# Pairing a strand and covering a helix on HypA

The site on hydrogenase maturation factor HypA from Anaerolineae posed a double chemical problem. A strand edge offered backbone hydrogen bonds, while the adjoining helices presented a mixture of nonpolar and charged side chains. A 78-residue minibinder had to fit both surfaces at once.

Target sequence: MVYTEEEYQQKRPKLMHELSITAHLLDLALQHGAAVNARRVTDLYLVIGDLSSMVDESVQFYWDMITPGTLAEGAQLHFERVPIKMRCLTCNQEFTPPKGTFGCSLCGSDQVRIIGGDEFRLDSIGVECDQPLEMEKGT

Starting binder: MRRIIIEVRDDGDARLRLSVEFSREDMIRAFVRLLRRLIRRRRLNDETLRILLEAAKDHGLAREFLREYRRARRERRR

The predicted pose of the binder on its target:
């Protein structure tokens, strides 16, 4: 895969609306919390790549707006950011591009591939339970 | 098949390892589910409705939003 400077700028993911991201977080928290009979969901741990233009504060704002009355009301959001990572196709070095730059900083080639920083996942949630949790194997 | 790893603490609380990658389709479905839930609430304030409508327009779902809003209003009259 070969990216020009214009393609690199356009490859940066278009911003997903933070409300739909936050809605999906809530849906997952409720689904999995209910599956284990949690009294409440207390924590969500997110892994977010820097290619995302997601704003952590916007997700937090919407979280506070949509969670009252749900199992996840009051849960704490934890954001782990993963930097952009590229591989030069000419010299095979991996690097994180300096802000506002394009191309391989080691050999000057503009033939680079994005290999990291596009992560976007809910890694884990924390729950409180009134009764000892019974383990269920995958479903 | 996906496995969920559960780390149980001494007091019975737990941390559930999910490792769920988000997809556009799943985000849109979750957003529609949120719309239906919140629109049916009796105390949904005007600011929240405006935020929800704006988000629905961004996803091309304004017609669906209005349909759900009208349905929820009728159901609350029961």
């Amino acid at each position: 895969m070969v990216y020009t400077e214009e393609e690199y700028q356009q490859k940066r993911p278009k911003l997903m609306h933070e409300l739909s991201i936050t809605a999906h977080l809530l849906d997952l928290a409720l689904q999995h919390g209910a599956a284990v009979n949690a009294r409440r969901v207390t924590d969500l741990y997110l892994v977010i790549g820097d290619l995302s233009s997601m704003v952590d504060e916007s997700v937090q704002f919407y979280w506070d707006m949509i969670t009252p009355g749900t199992l996840a009301e009051g849960a704490q959001l934890h954001f782990e950011r993963v930097p952009i990572k590229m591989r030069c196709l000419t010299c095979n070095q991996e690097f994180t591009p300096p802000k506002g730059t394009f191309g391989c900083s080691l050999c000057g080639s503009d033939q680079v591939r994005i290999i990291g920083g596009d992560e976007f996942r809910l890694d884990s949630i924390g729950v409180e339970c009134d009764q000892p949790l019974e383990m269920e194997k995958g479903t | 098949m996906r496995r969920i790893i559960i780390e149980v603490r001494d007091d019975g609380d737990a941390r559930l390892r999910l490792s769920v990658e988000f997809s556009r389709e799943d985000m849109i479905r979750a957003f529609v589910r949120l719309l239906r839930r919140l629109i049916r609430r009796r105390r949904l304030n005007d600011e929240t409705l405006r935020i929800l409508l704006e988000a629905a327009k961004d996803h091309g779902l304004a017609r669906e939003f209005l349909r759900e809003y009208r349905r929820a209003r009728r159901e609350r009259r029961r």

The binder's second strand and the following loop ran along the target's strand from F120 to V127, and its helices lay against the target's helical face. All structures and outcomes here were computed predictions, untested by experiment. Each round mutated the current lead, initially the starting binder.

## The loop beside the strand edge

Round 1 made F22L and D26G. The binder's loop residue F22 had touched target I21, H24, L25 and F120 through L122, while D26, in its first helix, rested against target H24. The pair scored above the start and became the current lead. L22 gave up I21 and L122 but kept the backbone hydrogen bond to F120, and G26 only grazed H24. Less bulk around that histidine may have eased the fit, though neither mutation was tested alone.

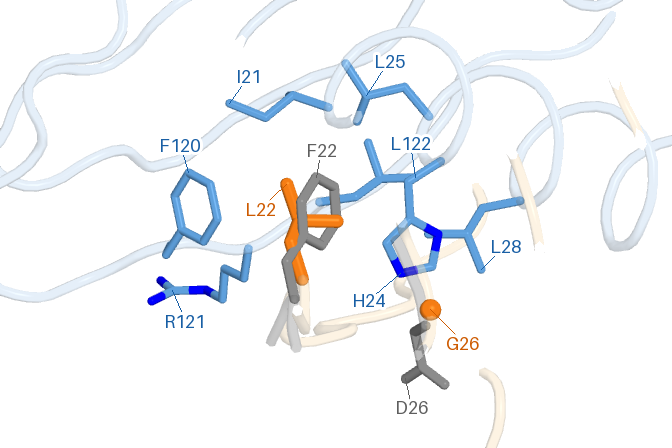
F22L and D26G near target H24, L25 and F120, with old side chains gray, new ones orange and target residues blue. Each close-up shows one of several predicted models, with close polar atoms joined by dashes; the text counts only contacts that most of the models share.

Round 2 combined R15E and L22E. R15, on the binder's second strand, had lain against target Y45 and hydrogen-bonded to S124; L22 had nestled among target H24, L25, F120 and R121. The variant scored far below the lead and could not be placed reliably. Burying a carboxylate beside nonpolar groups was a plausible cost, as was losing the arginine's contacts.

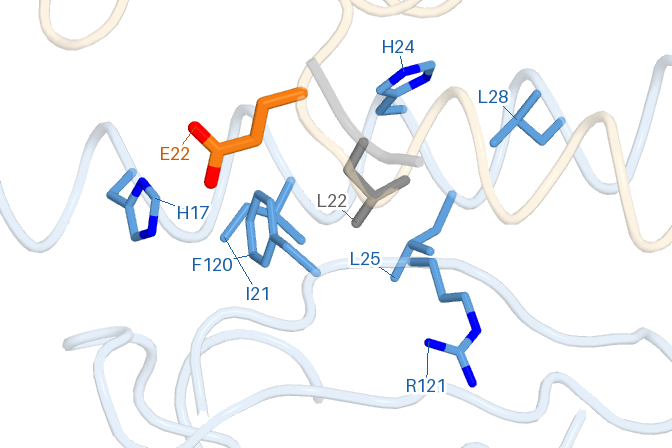
L22E laid onto the earlier pose, near target H24, L25 and F120.

Round 3 made R2S, V20F and L22V. Binder R2 had no lasting partner, V20 touched target L28, and L22 occupied its pocket. The set was predicted to be very harmful. F20 also reached target H32, but V22 lost L25 and R121, and binder M27 left target F120. Valine may have been too short, or the new ring may have displaced the loop.

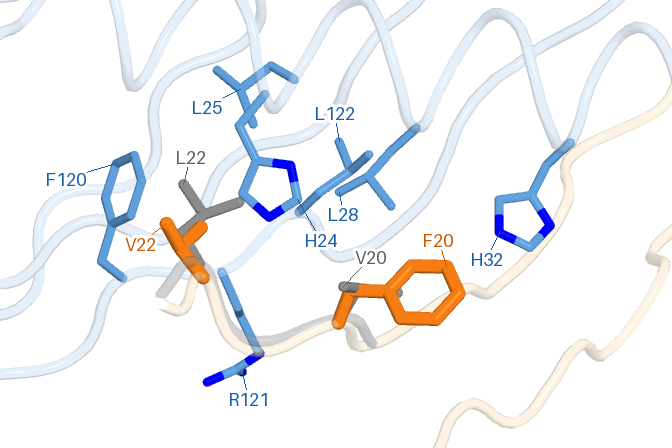
L22V and V20F beside target H24, L28, H32 and F120.

Round 4 tried R17M in the second strand and D58N in the second helix. R17 had formed a salt bridge with target D123; D58 had formed one with target R12 and touched M16. The pair was predicted to be harmless, scoring about level with the lead, and was not kept. M17 leaned on target S124 and N58 brushed H17, suggesting that neither salt bridge was essential.

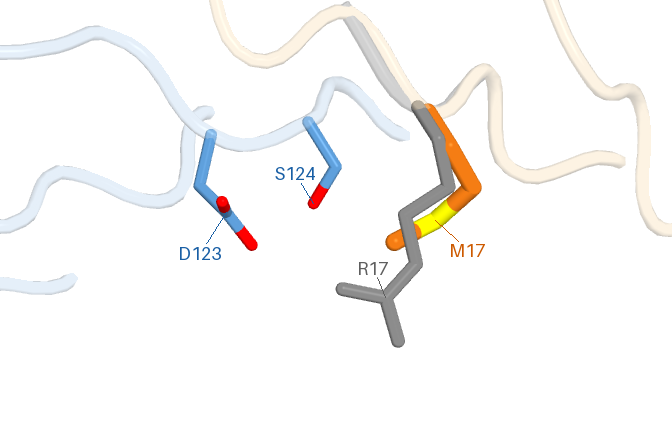
R17M next to target D123 and S124.

Round 5 paired L22F, restoring the original ring, with R41Y. L22 had sat between target H24, L25, F120 and R121, while R41, in the first helix, skimmed target G69. The variant scored below the lead. F22 added target L28 and L122, and Y41 found no steady partner. The result agreed with a preference for leucine despite the ring's wider reach, although the tyrosine could also have contributed.

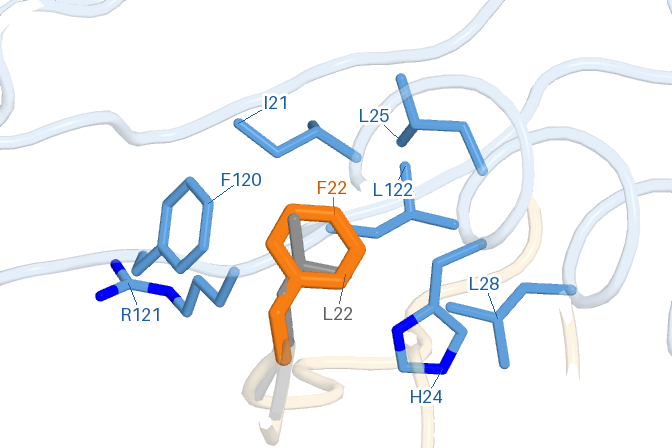
L22F among target H24, L25, L28, F120 and L122.

## The helical face and its neighboring pocket

Round 6 made L52M and D58E in the second helix. L52 had only just reached target L19, and D58 had engaged target R12 and M16. The pair was predicted to be helpful and was carried forward. M52 settled against L19, whereas E58 lost the salt bridge and grazed target L15 and H17. Binder R41 also gained a hydrogen bond to the backbone of target G69. Methionine's longer, flexible chain may have covered L19 better, but its share was not isolated.

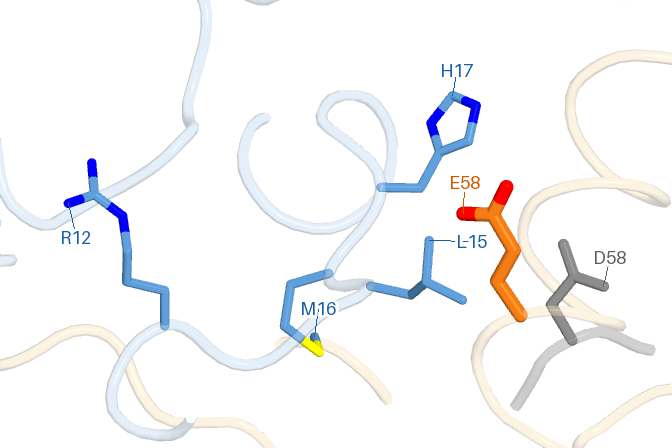
D58E near target R12, L15, M16 and H17.

Round 7 introduced D10G and A55R. D10, in the first strand, had made no steady contact; A55, in the second helix, had touched target H17. The variant scored below the current lead. Neither new residue held a partner, and binder H59 lost its hydrogen bond and packing with target S20. Arginine was probably too large where the helix approached so closely.

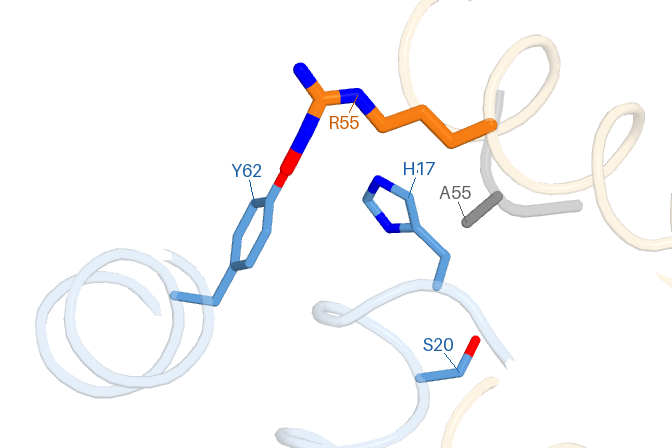
A55R with target H17, S20 and Y62.

Round 8 made L16F and L22I. The strand residue L16 had touched target H32, V36, I125 and V127, and L22 had its usual pocket partners. The pair scored far below the lead. F16 exchanged H32 for target L133, I22 kept leucine's partners, and binder M27 lost target F120. These modest changes did not readily explain so large a drop, though ring bulk or isoleucine's branching near the backbone may have mattered.

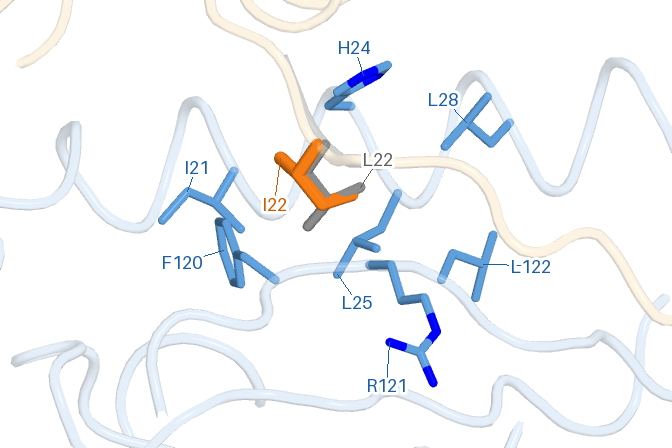
L22I beside target H24, L25, F120 and R121.

Round 9 combined R9K, at a first-strand position without steady contact, with L34F in the first helix, where leucine had spanned target L19, A23 and I66. The combination was predicted to be very harmful. K9 remained unengaged, F34 retained only I66, and binder R41 lost its bond to target G69. The likelier cause was a rigid ring fitting poorly into this aliphatic patch.

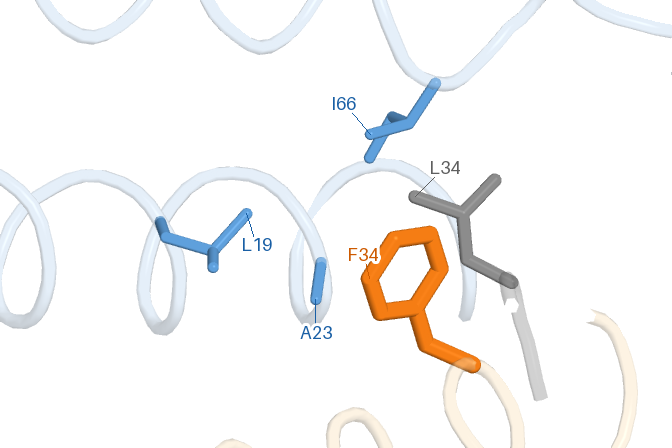
L34F with target L19, A23 and I66.

## The paired strand and its flanking loops

Round 10 made G12R, S19G and F31L. Binder G12 had grazed target C129, S19 had hydrogen-bonded to target L122 and D123, and F31, in the first helix, had loosely met target L19, S20 and A23. The trio scored above the lead and replaced it. The new R12 formed a backbone hydrogen bond with C129, G19 kept the backbone pairing without serine's extra bond to D123, and L31 sat firmly against L19. Longer strand pairing and closer helix packing were both plausible contributors.

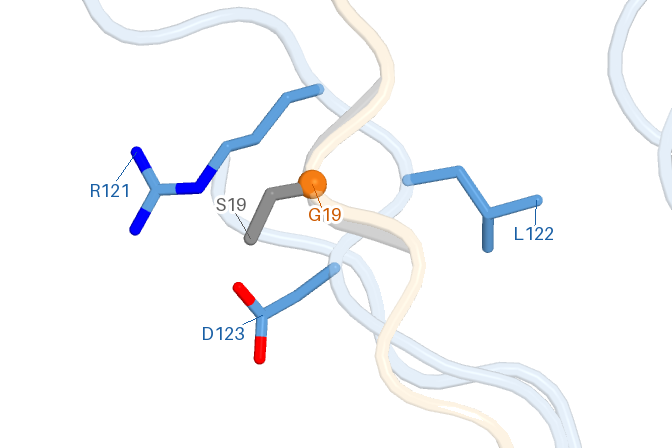
S19G alongside target R121, L122 and D123.

Round 11 tested R17I and L22S, replacing the salt bridge partner of target D123 and the leucine beside target H24, L25, F120 and R121. The variant scored far below the current lead. The binder shifted, I17 merely brushed target D123 and S124, and S22 held only F120. Small, polar serine probably left the pocket underfilled, since R17 had been replaced harmlessly in round 4.

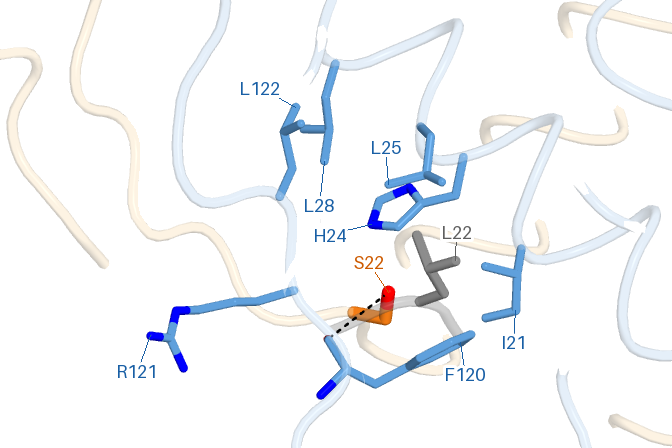
L22S near target H24, L25 and F120.

Round 12 made V8I, R12N and R15Y. Binder V8, in the first strand, had touched target L133, binder R12 had paired with C129, and R15 had met target Y45 and S124. The set was predicted to be very harmful. No dependable arrangement emerged, so contacts could not explain the result. Round 2 had also replaced R15 with the same outcome, but likewise in company.

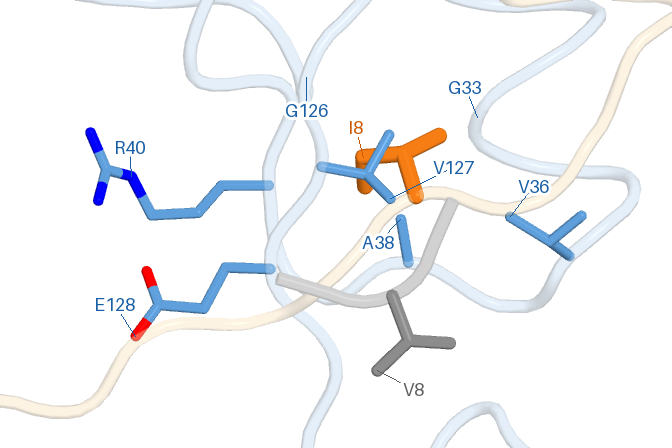
V8I laid onto the earlier pose, near target V36, A38 and V127.

Round 13 combined the loop mutations L18P and L22V. L18 had touched target H32, L122 and I125 and made a backbone hydrogen bond with D123; L22 had filled the pocket beside target F120. The variant scored far below the lead, with no trustworthy placement. Proline lacks an amide hydrogen and may have interrupted the pairing, compounding any cost of valine's shorter reach.

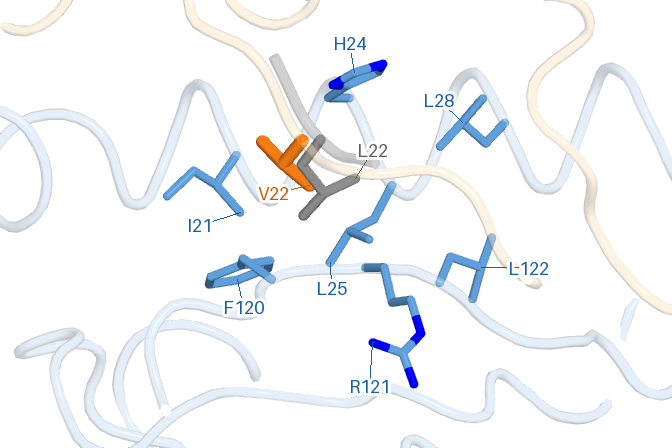
L22V with target H24, L25, F120 and R121.

## The polar rim of the helices

Round 14 made R33S and R41Q in the first helix. R33 had formed a salt bridge with target D27, and R41 had bonded to the backbone of target G69. The pair scored about level with the lead, which stayed in place. S33 scarcely reached D27, Q41 bonded to the backbone of target P68, and binder R43 gained a bond to that of M65. These polar contacts appeared exchangeable.

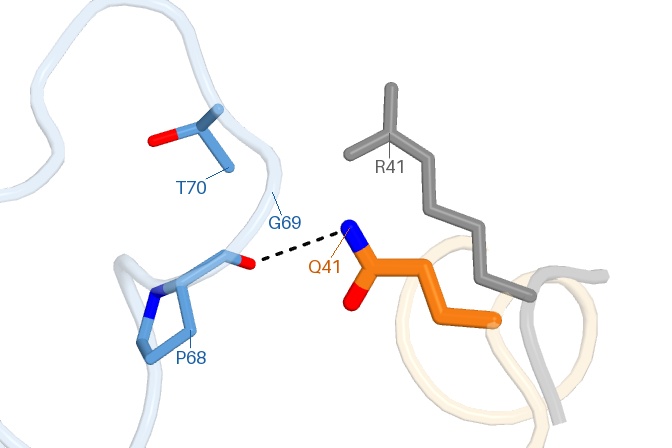
R41Q beside target P68, G69 and T70.

Round 15 introduced L31T, R41P and E54R across both helices. L31 had rested on target L19, R41 had bonded to G69, and E54 had skimmed target H17. The trio was predicted to be very harmful. T31 lost L19 and only grazed target S20 and A23, while P41 and R54 held no partners. Lost nonpolar cover and proline's strain on a helix were both possible causes.

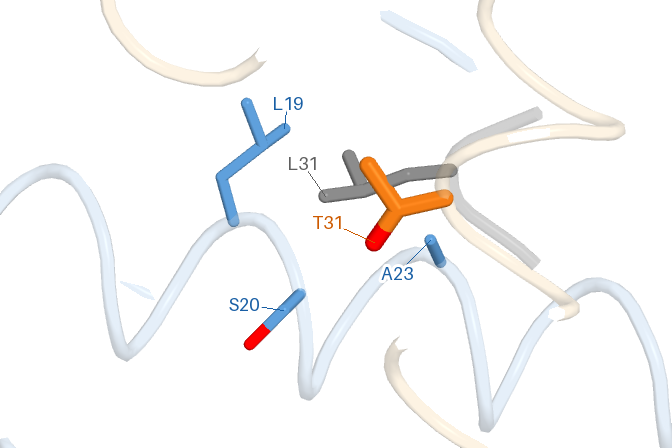
L31T near target L19, S20 and A23.

## The backbone of the strand and loop

Round 16 made G19L, L22Y and E58Y. Binder G19 had paired with target L122 and D123, L22 had occupied its pocket, and E58 had bonded to the backbone of target H17. The variant scored far below the lead. The new leucine kept the pairing and Y58 spread across target K14 through H17, but Y22 lost R121 and the backbone bond to F120. Tyrosine may have pried the loop away, at a cost that added contacts elsewhere did not repay.

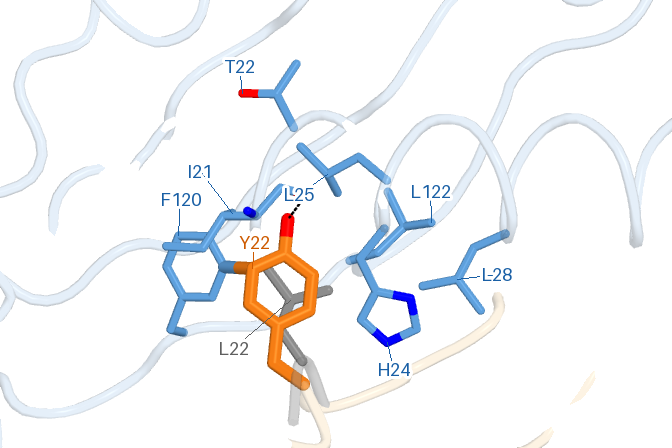
L22Y among target I21, H24, L25 and F120.

Round 17 paired A14G with L18P. Binder A14 had made a backbone hydrogen bond with target V127, and L18 one with D123 while touching H32, L122 and I125. The pair scored below the lead. The binder shifted: G14 lost contact, P18 only brushed target R121 and D123, and binder R2 replaced R12 opposite target C129. Flexible glycine and constrained proline both tend to disfavor strands and probably loosened the pairing.

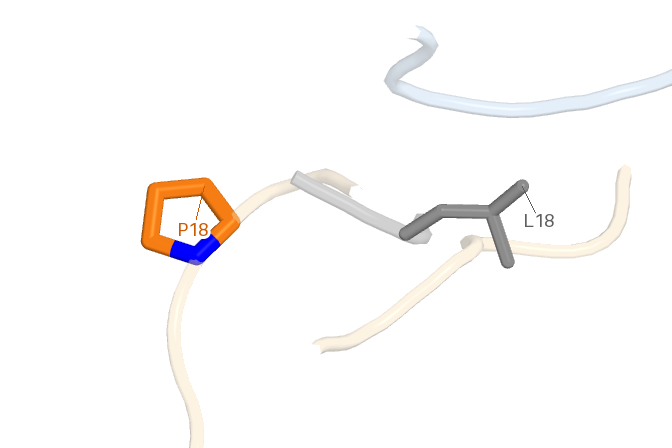
L18P with the old binder laid onto the new pose and no target residue close enough to draw.

## The whole interface

The best design came from round 10 and scored far above the start, with a confidently predicted interface. It carried G12R, S19G, F22L, D26G, F31L, L52M and D58E.

Final binder: MRRIIIEVRDDRDARLRLGVELSREGMIRALVRLLRRLIRRRRLNDETLRIMLEAAKEHGLAREFLREYRRARRERRR

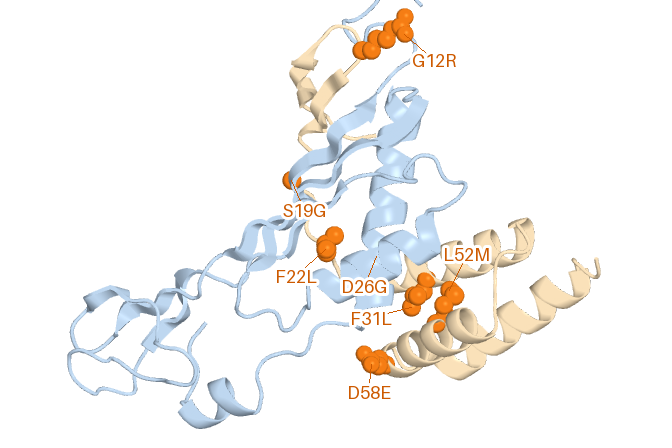
The final complex, with the target pale blue, the binder pale orange and side chains that differ from the start as orange spheres.

The predictions favored a binder whose backbone, from position 12 to 22, paired with the target from C129 to F120, with aliphatic side chains at binder positions 16, 18, 20 and 22. Leucine fared best at 22: variants with charged, polar, beta-branched or aromatic residues there all scored lower, although each carried other mutations. Retaining binder R15 against target Y45 and S124 also appeared prudent.

On the helical face, the predictions favored binder L31 and M52 over target L19, binder L34 against target A23 and I66, and a small residue at binder position 55. Salt bridges from binder positions 17, 33 and 58 seemed negotiable. The changes to avoid, as far as these combined mutations could show, were proline in the paired segment or first helix, polar replacements for nonpolar contacts, and aromatic rings where leucine already fitted.